User: The target is a DUF3231 family protein from Bacillaceae.

Target sequence: MENKHNHVMLTSSKLSYLWTTYLSDSMSICIFKHFLQHIEDEEIKAIVTFAMQSSEKHINFIREIYSKEDIQIPQGFTEADINLKAKRLFSDVFYLQYIKNMSKGGLVTYGRVIQNIYRQDILTFFNTCLMQTIELNTKVTNLLLEKGIALRPPTIPYPKK

Starting minibinder sequence: GVADFVSQIVYHVLIMALISAGDDREDVKAALREKRAIYRDLVRRHGEPDVRDEVLRELDRAFDEVERDLDRLSPDEIADRVRRFRERQRDR

Computed backbone of the complex, before any changes:
Amino acid sequence: MENKHNHVMLTSSKLSYLWTTYLSDSMSICIFKHFLQHIEDEEIKAIVTFAMQSSEKHINFIREIYSKEDIQIPQGFTEADINLKAKRLFSDVFYLQYIKNMSKGGLVTYGRVIQNIYRQDILTFFNTCLMQTIELNTKVTNLLLEKGIALRPPTIPYPKK
Amino acid sequence: GVADFVSQIVYHVLIMALISAGDDREDVKAALREKRAIYRDLVRRHGEPDVRDEVLRELDRAFDEVERDLDRLSPDEIADRVRRFRERQRDR
Repeated sequence: MENKHNHVMLTSSKLSYLWTTYLSDSMSICIFKHFLQHIEDEEIKAIVTFAMQSSEKHINFIREIYSKEDIQIPQGFTEADINLKAKRLFSDVFYLQYIKNMSKGGLVTYGRVIQNIYRQDILTFFNTCLMQTIELNTKVTNLLLEKGIALRPPTIPYPKK
Repeated sequence: GVADFVSQIVYHVLIMALISAGDDREDVKAALREKRAIYRDLVRRHGEPDVRDEVLRELDRAFDEVERDLDRLSPDEIADRVRRFRERQRDR
């Protein structure tokens, strides 16, 4: 029974999450394609590739949801936004740490988002995003440990006083 | 160049913070401050020597811009600005 006017009103919370996630995932794909131009370490390259493929799956699913809801698919970021000629800015370790920090943020983000979602198809999507982020975080953490890089606890101190 | 790519990273951080904190501007600002500190440290440790100082300057500039926008703009206006950021880069 709801029409386009009511549909727009419903975008203020749950579709805003989808819209913002689409922008984030489409932008991260562009960033990761730039990273892949410069990464020499094959193990780090594999992790960045996994992260990029996860983002690709996310935007495809969001497109499917928008199509079902008869909502205009966001323009987002595309291959035209990839800086393919940018020079190497960082060592390969930076890219691994970048992904580590993204996955930490993603775990918190998706954990918070799913607490407030009651529409099953949207909940299923964000549950999938959370599960993929857990897998990514595990892969990154294991590689950081293997390379002797993840030796420090988080900057948050142990609880005292 | 460097400025454009660093801005792309910082706006990506903003998009992630908007998702996690929703409409609470103070939570978004706190997330951005935490991320700025993390990325400054990463650039200091892992930035290529010939560009590290430039990347640090552009990082601070981009974060300053985003924090000012949070003080003035609604989440929808910020999302629109992020989308239009892409179009500005094409025209340059």

All structures and binding changes here are computed, and none is confirmed by measurement.

What is the expected affinity change for the binder's E48D mutant?

Expert: A large predicted decrease. In the template, for now the starting design, loop residue E48 forms a salt bridge with the target's R88, lies against that residue, L89 and F90, and shares a backbone hydrogen bond with L89. With aspartate, no reliable binding pose emerges. The charge is unchanged, so the shorter side chain probably fits this target loop poorly.

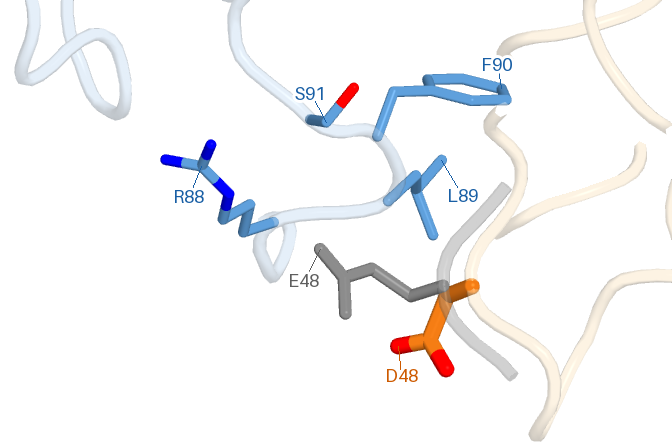
E48D near target R88, L89 and F90, with the old side chain gray, the new one orange and target residues blue. Dashes in these pictures mark polar contacts in a single prediction; the text follows the consensus of the predictions, so the two can differ.

User: Does H12T favour binding or disfavour it?

Expert: It is predicted to disfavour it. H12, on the binder's first helix, hydrogen-bonds to the target's S24 and Y98 and nestles among M27, S28, I31 and M102. Threonine only grazes this pocket and makes none of those bonds, probably because it is too small. Binder R86 also loses its hydrogen bond to target Q75.

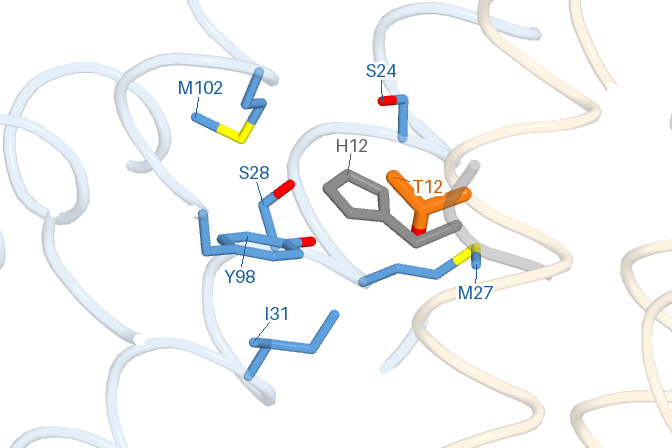
H12T among target S24, M27, S28, I31, Y98 and M102.

User: Tell me whether F5Y leaves binding better or worse than the template's.

Expert: Far worse, by prediction. F5, also on the first helix, sits against the target's I31, H34, F35 and L89. The tyrosine mutant finds no convincing pose. Its added hydroxyl may be hard to accommodate in this snug, largely hydrophobic patch.

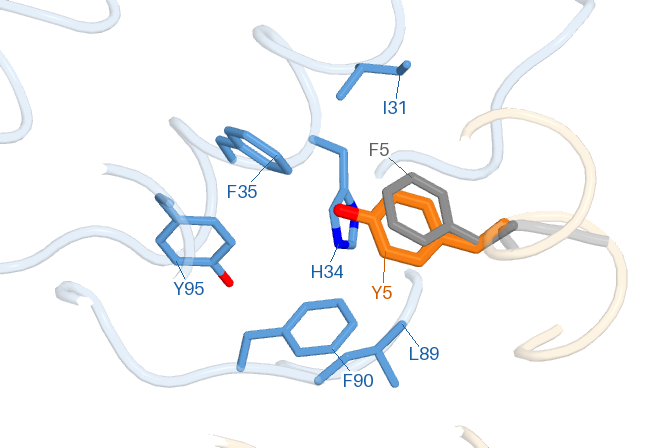
F5Y beside target I31, H34, F35 and L89.

User: Is the Y39S mutant worse at binding than the template?

Expert: Yes, it is computed to be much worse. Y39, on the binder's second helix, rests against the target's Y98. Serine keeps a hydroxyl, but the complex cannot be placed with confidence, suggesting that the aromatic ring supplies important packing.

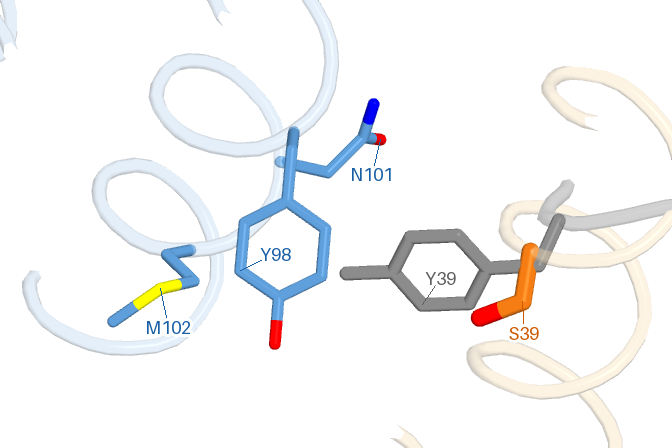
Y39S near target Y98, N101 and M102, with the mutant overlaid on the template's pose.

User: Does E48G weaken or strengthen the binder's grip?

Expert: It weakens the modelled grip sharply, again leaving no dependable pose. Glycine removes the side chain that lies along the target's R88, L89 and F90. It may also loosen the binder's loop, making the backbone pairing with L89 harder to hold.

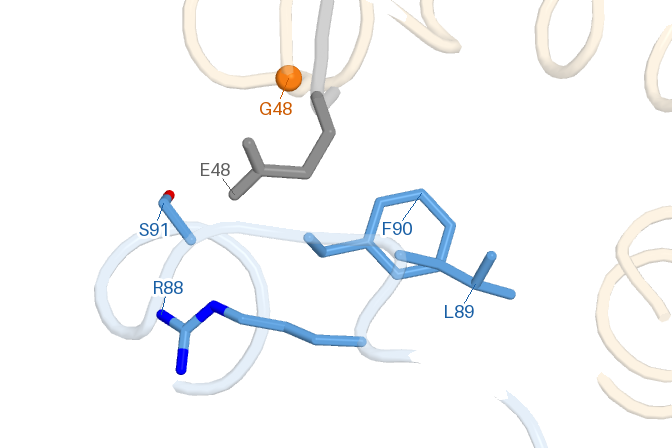
E48G beside target R88, L89, F90 and S91.

User: Is the D4Y mutant predicted to bind more strongly?

Expert: Yes, it is. D4, on the first helix, has no lasting contact with the target. Tyrosine reaches the target's D81, leaning on it and hydrogen-bonding to its backbone. Removing a negative charge near that aspartate may help too. The gain comes although binder I15 loses contact with target T20, and binder R86 its bond to target Q75. This mutant becomes the template.

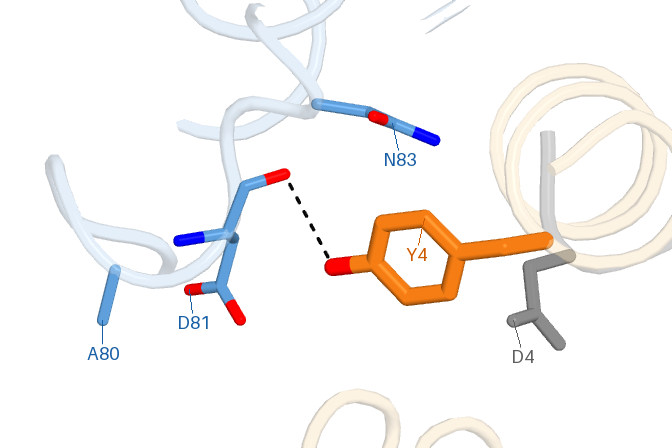
D4Y near target A80, D81 and N83.

User: What affinity change is expected from P75L?

Expert: None to speak of is predicted. P75, on the binder's fourth helix, makes no consistent target contact. Leucine meets the target's W19, T20 and L23, and binder G1 gains a backbone hydrogen bond to target N83. The contacts do not explain why these additions bring no benefit. The template keeps proline.

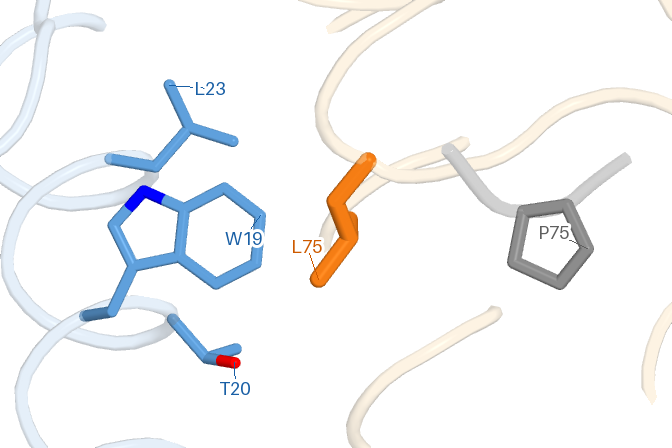
P75L near target W19, T20 and L23, with the earlier binder overlaid on the new pose.

User: With Y4 in place, does E48D favour binding or disfavour it?

Expert: It strongly disfavours predicted binding, as before. Glutamate's fit along the target's R88, L89 and F90 gives way to an uncertain pose. The tyrosine evidently cannot compensate for shortening this side chain.

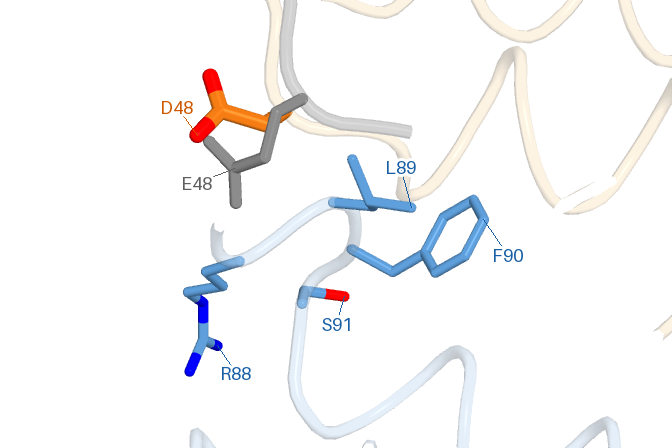
E48D in the Y4 template, beside target R88, L89 and F90.

User: Does L42K leave binding better or worse than the template's?

Expert: Much worse, according to the prediction. L42, on the second helix, fits against the target's F94 and Q97. Lysine yields no trustworthy pose, plausibly because it trades a well-fitting hydrophobic group for a flexible, charged one that is costly to bury.

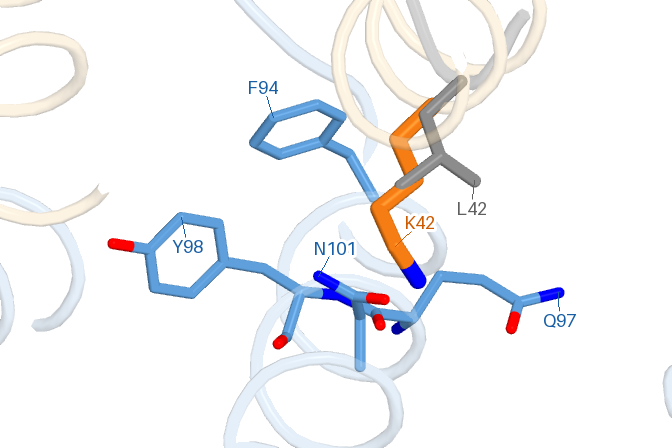
L42K near target F94 and Q97, with the mutant overlaid on the template's pose.

User: Is E48K worse at binding than the template?

Expert: Yes, far worse in the prediction. Lysine preserves the packing along the target's R88, L89 and F90 and the backbone bond to L89. However, it puts a positive charge beside R88 where the salt bridge was, and repulsion is the likely cause. Elsewhere, binder F5 loses contact with target I31, while binder Q8 and I15 pick up target I31 and T20, respectively.

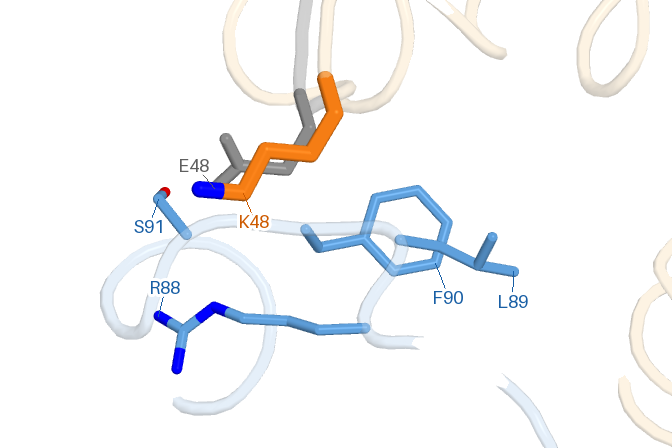
E48K next to target R88, L89 and F90.

User: Does I19L weaken or strengthen the grip?

Expert: It strengthens the computed grip. I19, on the first helix, touches the target's T20 and T109. Leucine keeps these and also reaches Y17 and V113, so branching farther from the backbone seems to suit this pocket. Binder Q8 also gains contact with target I31, and binder K35 a hydrogen bond to the backbone of target N101. The replacement joins D4Y in the template.

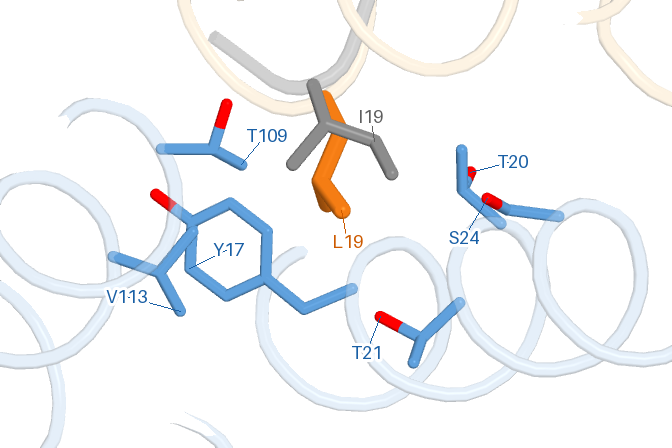
I19L among target Y17, T20, T109 and V113.

User: Is the H46K mutant predicted to bind more strongly?

Expert: No, it appears to bind far more weakly. H46, on the second helix, lies against the target's V93 and F94 and shares a backbone hydrogen bond with S91. With lysine, no credible pose is found. A charged, flexible chain is probably a poor substitute for a flat ring on these nonpolar residues.

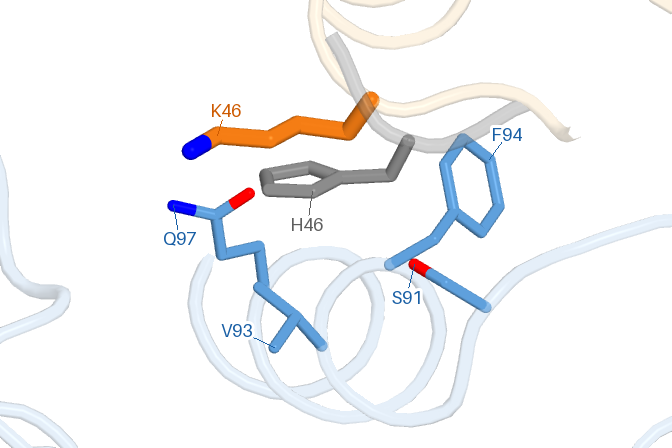
H46K beside target S91, V93 and F94.

User: What is the expected affinity change for E48Q?

Expert: Essentially none is predicted. Glutamine gives up the salt bridge with the target's R88, but keeps the packing on L89 and F90 and the backbone bond to L89, and adds a hydrogen bond to F90's backbone. Binder Y39 loses a hydrogen bond to target N101. The salt bridge thus looks replaceable: taken together, the mutants here suggest a need for glutamate's length without a positive charge. The template retains E48.

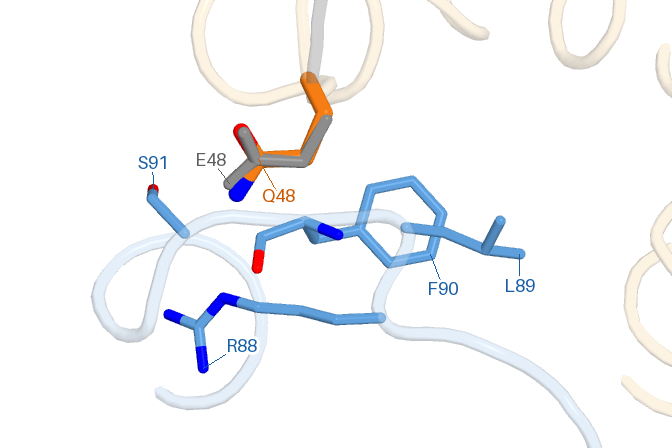
E48Q alongside target R88, L89, F90 and S91.

User: Does L42I favour binding or disfavour it?

Expert: It disfavours modelled binding, though less severely than lysine. Isoleucine touches the target's F94 and Q97, just as leucine does. Binder K35 stops packing against target N101, while binder V2 gains contact with target L89. These contacts do not clearly explain the drop, but leucine's shape may matter as well as its hydrophobicity.

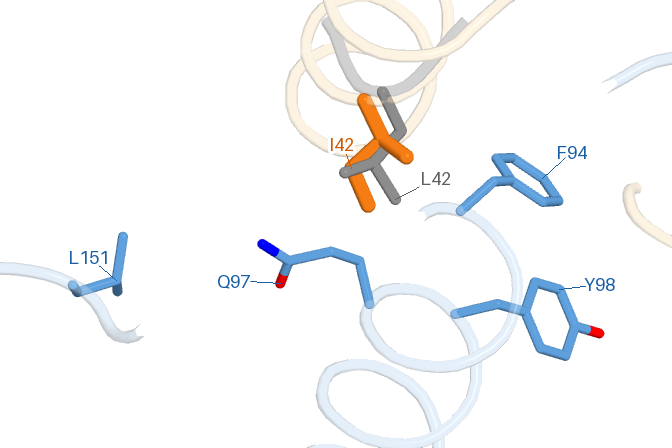
L42I near target F94, Q97 and Y98.

User: Tell me whether M16N leaves binding better or worse than the template's.

Expert: Better, by prediction. M16, on the first helix, rests on the target's T109. Asparagine instead hydrogen-bonds to target S24, which binder H12 also engages, so a small polar group seems to suit this spot. Binder H12, F85 and R86 gain hydrogen bonds or packing with target S28, F77 and Q75, respectively, while binder Q8, H12 and R86 lose packing on target I31, M102 and A80. The benefit may therefore extend beyond the new bond. The replacement is carried forward.

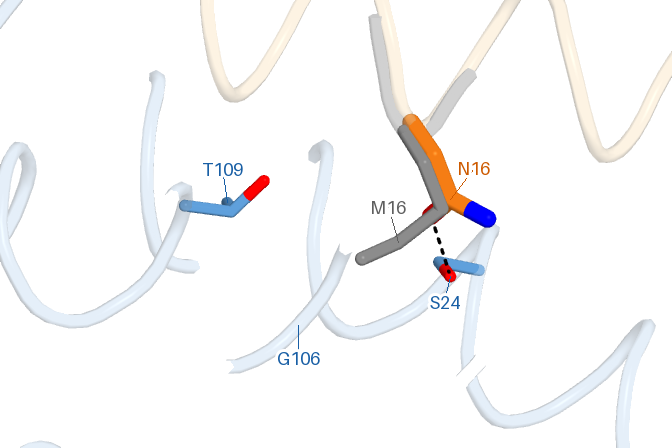
M16N near target S24, G106 and T109.

User: Which design is best overall?

Expert: D4Y+I19L+M16N, which has a confidently modelled interface and is predicted to bind far better than the starting design.

Final sequence: GVAYFVSQIVYHVLINALLSAGDDREDVKAALREKRAIYRDLVRRHGEPDVRDEVLRELDRAFDEVERDLDRLSPDEIADRVRRFRERQRDR

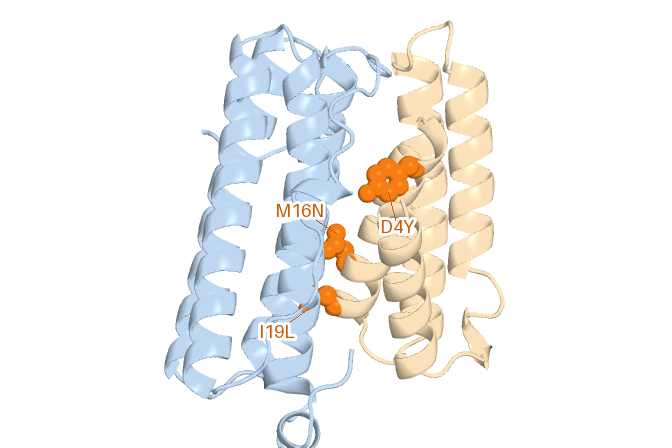
The final complex, with the target pale blue, the binder pale orange and the side chains changed from the start as orange spheres.

User: What does this target want from a binder?

Expert: On the binder's first helix, the predictions favour phenylalanine at 5 against the target's hydrophobic patch around I31 and F35, and leucine at 19 between target Y17, T20, T109 and V113. They favour hydrogen-bonding side chains where partners are within reach: histidine at 12 and asparagine at 16 for target S24, and tyrosine at 4 for the backbone of target D81.

On the second helix, they favour an aromatic ring at 39 against target Y98, leucine at 42 against target F94 and Q97, and histidine at 46 over target V93 and F94. Loop position 48 does best with glutamate or glutamine, its backbone paired with target L89.

They argue against shrinking binder positions 12, 39 or 48, placing lysine at 42, 46 or 48, and even the modest replacements F5Y and L42I. Extra contact alone, as at binder position 75, need not improve predicted binding.